Designing a minibinder against a bacterial DUF3368 domain

The target is a DUF3368 domain-containing protein from bacteria: MPETVICDTSPIFYLYRLRQLDLLKRLYGVIVVPQPVIDELEQGGAEGEDVPELATYPWIQVKSVCIPRVITLVTDLGPGEASVLTLALELPDVLVILDDLLARRIAELQGLRITGTAGVLLKAKQQGYVEAIAPIIQQLVNLGFRISNRLQQDILRLAGESHD

The starting design: SRTAQRFMNALKILSSYLEVKVEDIEEAQRRGGITREEPEELLEQLYETFDELREEVEESRPEMSKEEYREFIKANGKKFRELREKILELLQ

Co-folded model of the target and the binder:
């Protein structure tokens, strides 16, 4: 169990839309969310998206972070992703929950432990918190989540839900 | 210090853009990081250097892809090369 779990906007948004946000509490207990992630969710809500009000979740801790301006100038990272990476490097023993491929690649170069929305669902199945993830993954795709057919099949195989 | 930590961590996040190995940055952190330079000023130099280079690219080649941009900067940016050399010296 990592000492700190830091979560980006995308996994929170999609788990909430799947009605599975509580899986983060069940898997990790308390999670940390940088303030820019809150700001991105609030912006999505202002634009009409159905997003969680994170203040109502006592197991979600919000942390401030100072992101050097050069990071957002040079990289194509959004503020949420930049904040997760910046905070993760300031703390020992972290797991980051990131979906963005660039953010994940940067985290990998730093030797950070990484998972994403699909990885959370897989781990929840492996812990017995969900009975089946195949229908949940289909709902995730229907919500517009980008996941390759290969990754879908790999996750279903690891979950014991493969059709062959 | 926190500002020195932020500088070193920014180098790690930008490592591929700077062509600096993460291992070399981590080794310098283990040795106590940088002690002779003002970390806030180094962060500002990074910002100003990349901002100036970005403006040059936008004036010269506005249709450049991200990969083309990185190669253009490496090949043509005297200020980039000077900044990179300074960073490499600080990591010694």

Binding was never measured, and all the structures and effects below are computed predictions.

Trial 1. The binder was mutated from A to L at position 10, I to N at 13 and L to I at 46. Predicted binding was much weaker. No reliable pose emerged, so only the old contacts offer clues. In the binder's first helix, I13 had rested against target I71, L85 and L89, while A10 grazed P68 and I71. L46, in the second helix, had met target V70. Putting polar asparagine against a hydrophobic patch was a plausible cause.

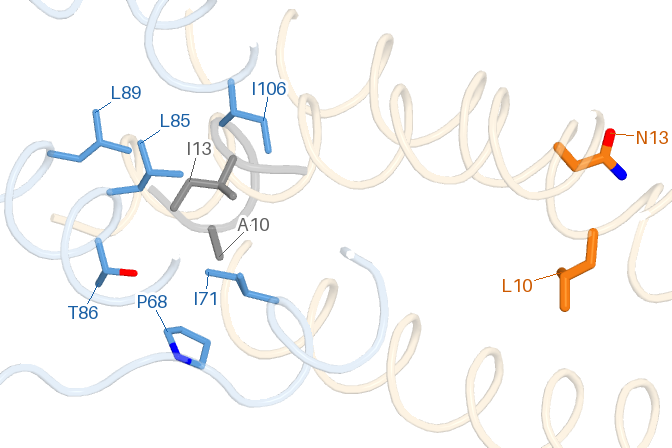
I13N and A10L, overlaid on the earlier pose near target P68, I71, L85 and L89, with old side chains gray, new ones orange and target residues blue. Here and below, any dashes link polar atoms that lie close in one sampled model; the text goes by what most predictions agree on, which may be fewer bonds.

Trial 2. Next came R to A at position 6, I to S at 13 and D to E at 51. The modelled interaction got far weaker and had no dependable pose. Binder R6 had leaned on target C66, and D51 had only brushed L73. Serine is small and polar, so it probably could not cover the surface that I13 had.

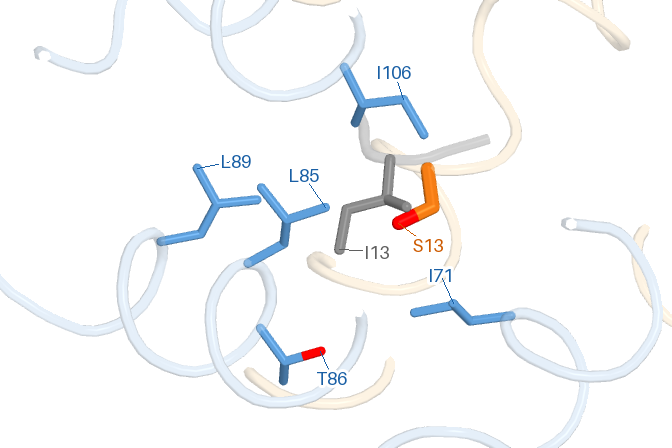
I13S, overlaid on the earlier pose beside target I71, L85 and L89.

Trial 3. A to L at position 10, Y to Q at 17 and R to K at 54 were computed to be highly unfavorable together. The binder could not be placed with confidence. Its Y17 had lain against target V74 and T75, and its R54 against L73. Losing the aromatic ring may have mattered, or leucine may have crowded the space by target P68 and I71.

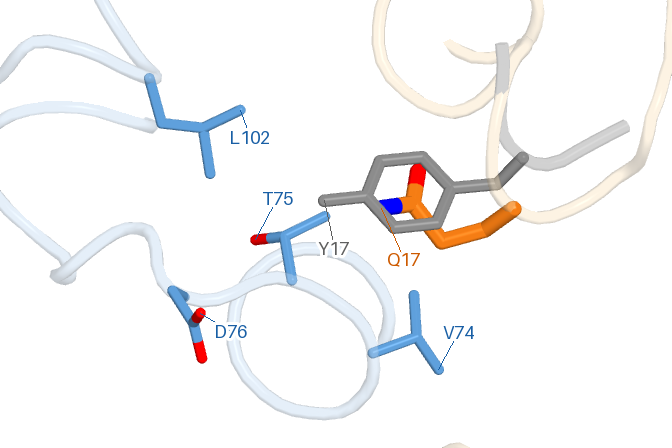
Y17Q with target V74, T75, D76 and L102.

Trial 4. With R to I at position 6, I to Q at 13 and L to F at 14, predicted binding was far weaker. The pose was again uncertain. Binder L14 had fitted against target V70, I71 and V74, where a rigid ring might be too bulky. Glutamine also put a polar amide in place of I13's hydrocarbon, and the effects could not be separated.

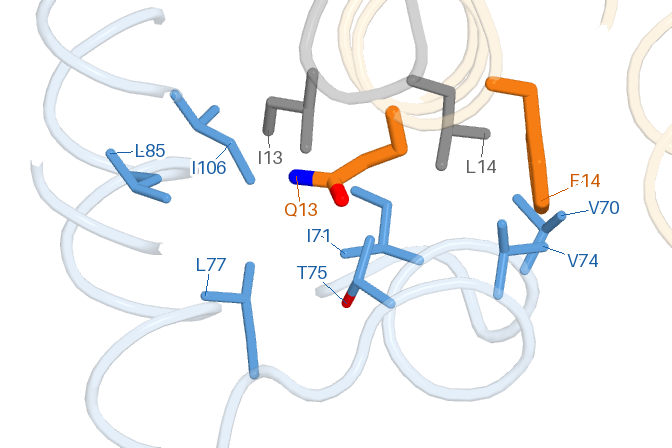
I13Q and L14F, overlaid on the earlier pose near target V70, I71, V74 and L85.

Trial 5. The mutations were I to V at position 13, E to D at 26 and K to R at 66. The modelled interaction got much weaker, leaving no trustworthy pose. Binder K66 had touched target D76, while E26 had no lasting contact. All three swaps were conservative, though valine's shorter reach may have loosened the fit at position 13. The starting design remained the running best.

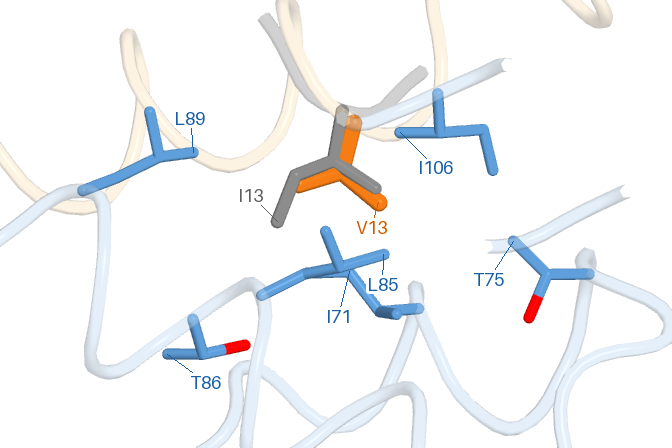
I13V with target I71, L85, T86 and L89.

Trial 6. N to I at position 9, K to R at 21 and K to E at 78 gave stronger predicted binding. Binder N9 had touched target L89 and hydrogen bonded to its backbone. Isoleucine gave up that bond but nestled against T86, L89 and E90. Binder I13 also reached target I106 and V22 reached Q110, while L43 left P68. Positions 21 and 78 had no stable contact before or after, so wider nonpolar packing at 9 was the likeliest explanation, though it was not tested alone. This became the running best, carrying all three mutations forward.

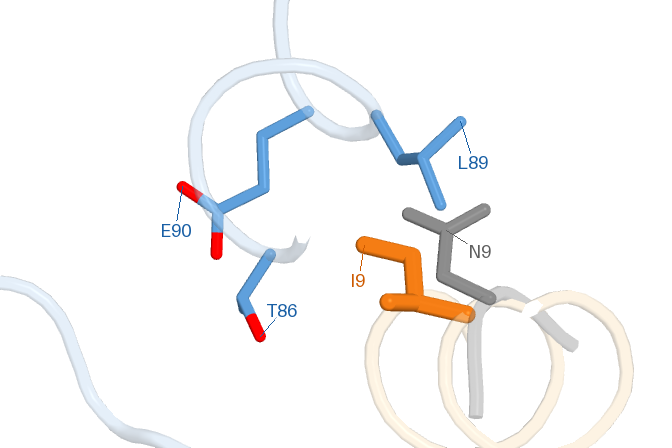
N9I with target T86, L89 and E90.

Trial 7. E to M at position 23, I to L at 73 and F to H at 80 were computed to be highly favorable. Binder E23 had made no lasting contact, whereas methionine settled on target L109, a natural partner for a flexible hydrophobic chain. Positions 73 and 80, in the third helix, stayed off the interface. The pose also shifted: binder F7 gained target P68, A10 gained I71 and I13 gained T86, while I13 lost I106 and both L14 and Y17 lost V74. The gain therefore could not be assigned to methionine alone. All three mutations were kept in the new running best.

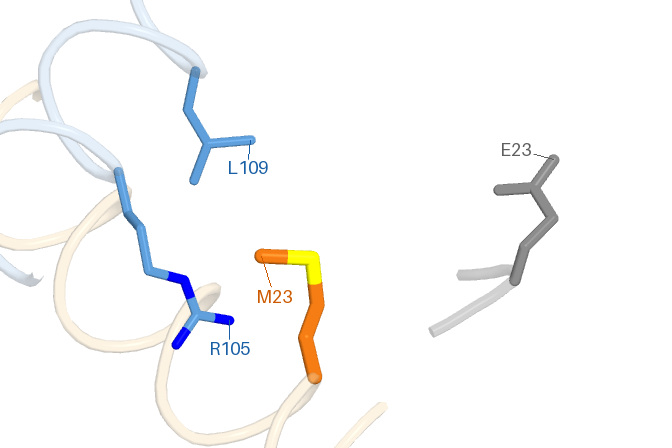
E23M near target R105 and L109, with the old binder overlaid on the new pose.

Trial 8. After Q to R at position 45, L to T at 53 and E to G at 56, predicted binding was weaker. In the running best, binder E56 lay against target P68 and R69, formed a salt bridge with R69 and hydrogen bonded to the backbone of R69 and V70. Glycine kept none of this, which probably hurt. Threonine barely reached target V70, where L53 had packed, and binder E59 lost its own salt bridge to R69. Arginine preserved Q45's hydrogen bond to the target V74 backbone.

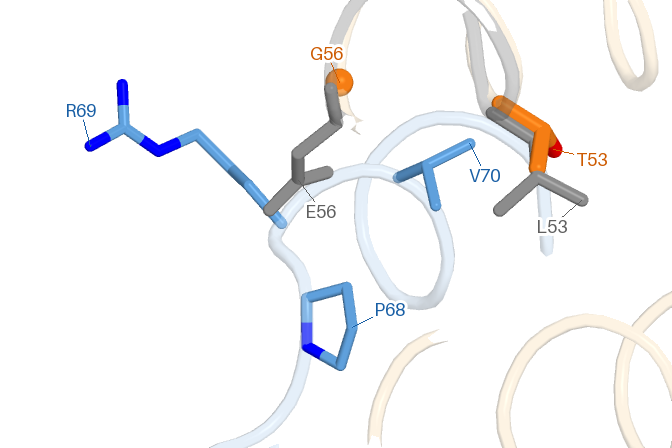
E56G and L53T with target P68, R69 and V70.

Trial 9. This trial combined R to Q at position 21, L to K at 53 and E to K at 56, and the modelled interaction got far weaker. Binder K56 lost the glutamate's contacts, K53 only grazed target V70, and position 21 still had no steady partner. Two new positive charges near target R69 were probably repelled.

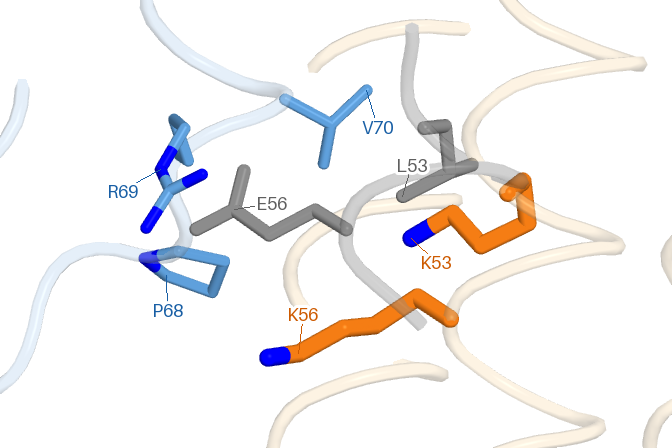
E56K and L53K with target P68, R69 and V70.

Trial 10. I to W at position 9, E to M at 19 and R to K at 21 were computed to be unfavorable. Tryptophan kept target L89 and E90 but lost T86, suggesting that a broad ring fitted less well than isoleucine. Binder M19 touched target L109 as E19 had, and K21 made no lasting contact. Binder R2 gained a salt bridge to target E90, while Q45 lost its bond to the V74 backbone.

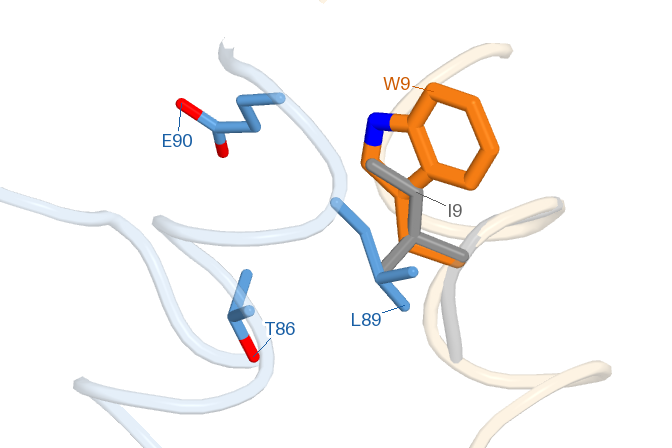
I9W with target T86, L89 and E90.

Trial 11. Predicted binding was weaker with D to N at position 24, E to G at 52 and E to L at 56. Binder D24's salt bridge to target R105 dwindled to a faint touch. E52 had stretched across target V70, L73 and V74, which glycine could not do, and L56 touched only V70. Removing acids that faced target arginines was a likely cost, along with the lost packing.

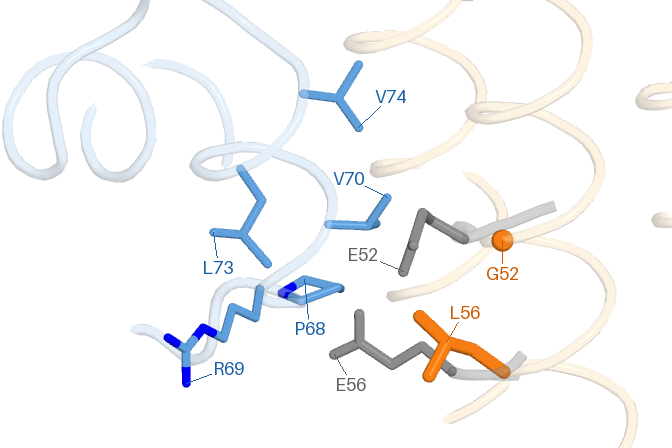
E56L and E52G with target R69, V70, L73 and V74.

Trial 12. The binder took K to Y at position 12, S to F at 16 and D to Q at 24. The set was computed to be very unfavorable. The backbone hydrogen bond between binder position 12 and target Q110 disappeared. S16 had sat against target I106 and L109 and hydrogen bonded to Q110; phenylalanine touched L109 and Q110 but lost I106 and the bond, perhaps for lack of room. Neutral Q24 barely met target R105.

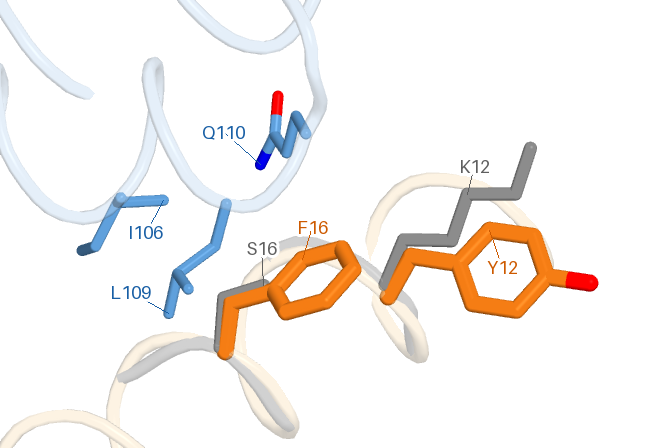
S16F and K12Y with target I106, L109 and Q110.

Trial 13. F to Y at position 7, L to W at 14 and E to L at 56 made the modelled interaction much weaker. Binder Y7 lost F7's contact with target P68, and L56 had no steady partner. Tryptophan met target V74 and T75 instead of L14's V70 and I71. Its bulk may have unsettled the neighboring helix, since binder E52 also left V70 and L73.

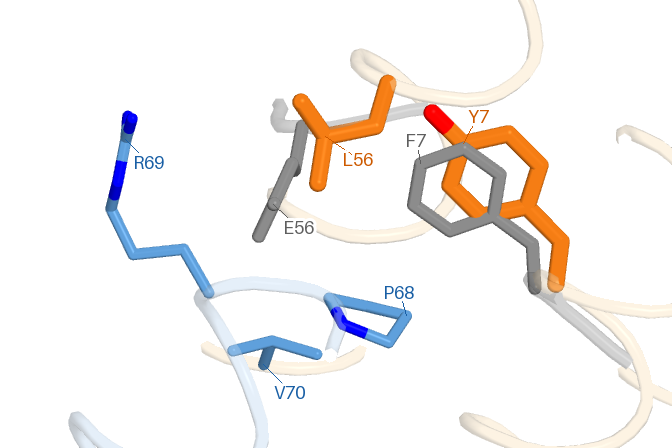
E56L and F7Y with target P68, R69 and V70.

Trial 14. The mutations were I to V at position 13, L to M at 53 and E to D at 56, and predicted binding was weaker. Valine retained target I71 but lost L85, T86 and L89. Methionine still covered V70. Aspartate kept the R69 salt bridge and the V70 backbone bond, but lost P68 and the R69 backbone bond. Both shortened side chains seemed to lack the necessary reach.

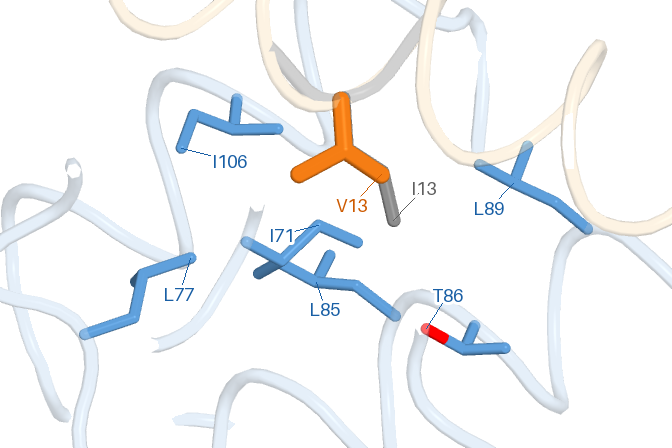
I13V with target I71, L85, T86 and L89.

Trial 15. With I to A at position 13, E to K at 19 and R to K at 21, the modelled interaction got far weaker. Alanine lost I13's whole patch and only skimmed target I106 and Q110. Binder K19 still touched target L109, K21 grazed D76, and Y17 gained a hydrogen bond to D76. Lost hydrophobic packing at 13 was the most plausible cause.

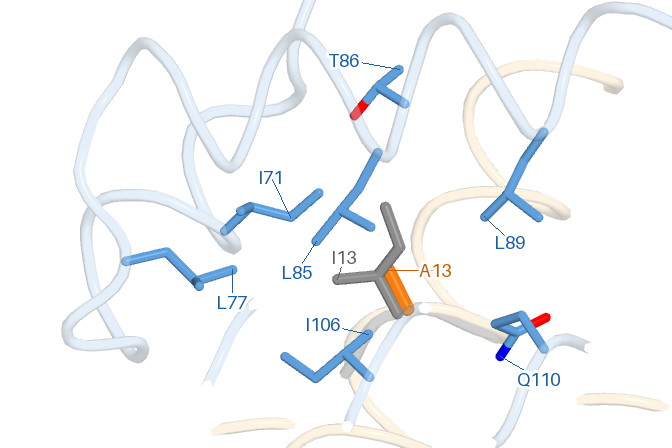
I13A with target I71, L85, L89, I106 and Q110.

Trial 16. L to I at position 14, Y to M at 17 and R to L at 21 left predicted binding about the same. Binder I14 kept target V70 and traded I71 for V74. M17 kept Y17's contacts with T75 and L102 but lost I106, which binder I13 picked up. L21 stayed off the target. Hydrophobic replacements were apparently tolerated here, but the running best was unchanged.

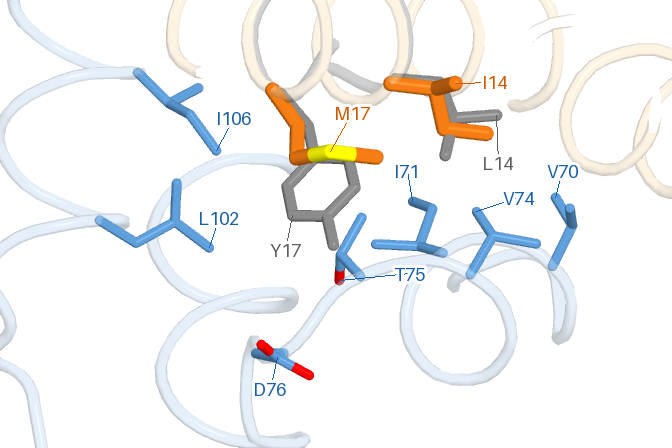
Y17M and L14I with target V70, I71, V74, T75, L102 and I106.

Trial 17. E to D at position 19, D to S at 24 and E to D at 56 were computed to be unfavorable. Binder D19 barely reached target L109, and S24 replaced the R105 salt bridge with a hydrogen bond. D56 kept only its salt bridge to target R69, while binder E59 lost its own. Length appeared to matter as well as charge.

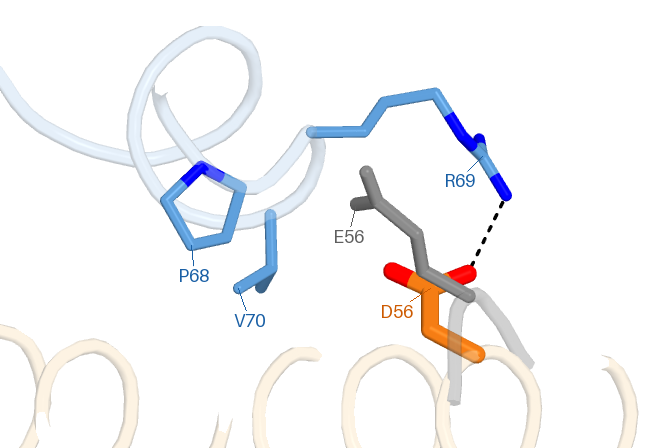
E56D with target P68, R69 and V70.

Trial 18. A to I at position 10, K to N at 12 and E to M at 56 gave weaker predicted binding. Binder I10 kept target P68 and I71, and N12 kept the backbone bond to Q110. M56 merely rested on target V70, without glutamate's salt bridge or hydrogen bonds, which was the likeliest cost. Binder L14 and Y17 regained target V74, but F7 lost P68, I13 lost T86 and E52 lost L73.

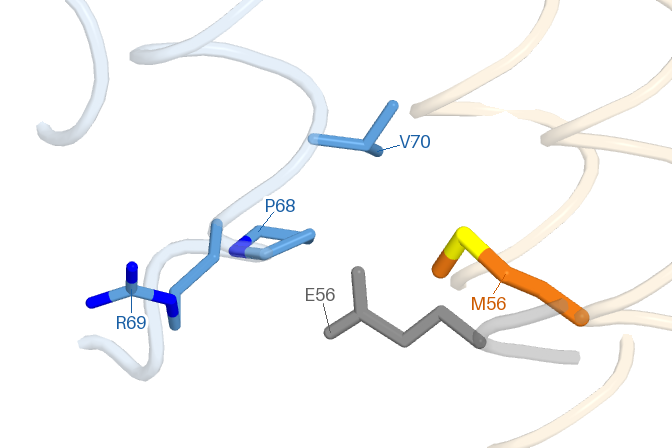
E56M with target P68, R69 and V70.

The best design overall came from trial 7 and carried N9I, K21R, E23M, I73L, K78E and F80H. Its modelled interface was confident, and its predicted binding was much stronger than the start's.

The final design: SRTAQRFMIALKILSSYLEVRVMDIEEAQRRGGITREEPEELLEQLYETFDELREEVEESRPEMSKEEYREFLKANGEKHRELREKILELLQ

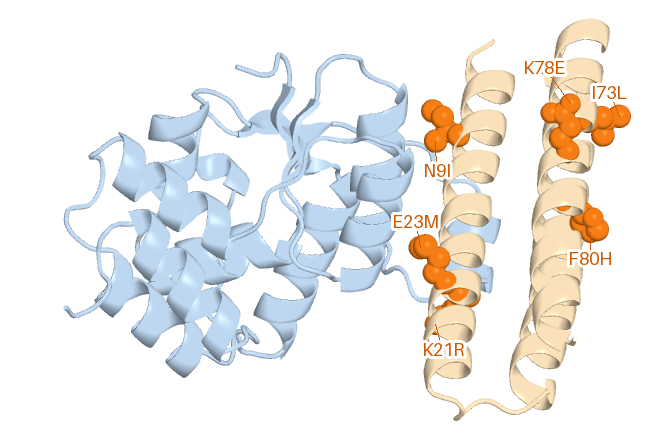
The final complex, with the target pale blue, the binder pale orange and side chains that differ from the start as orange spheres.

For this target, the predictions favor a first helix that lays hydrophobic side chains along a largely nonpolar surface. Binder I13 belongs against target I71, L85, T86 and L89, I9 beside T86, L89 and E90, and M23 on L109. F7 and A10 cover P68. Positions 14 and 17 suit hydrophobic residues with some latitude, while a small hydrogen-bonding residue suits 16, next to target Q110.

They also favor acids facing the target's arginines: D24 opposite R105 and, in the second helix, E56 and E59 opposite R69. Glutamate at 56 has both the charge and the length to engage R69 and the nearby backbone, with E52 and L53 covering V70 alongside.

The models argue against smaller or polar residues at 13, bulky rings at 9, 14 or 16, lysines near target R69, and replacing D24 or E56. Because mutations always came in groups, these preferences are inferences, best supported at 13 and 56, where every replacement tried was part of a design with weaker predicted binding.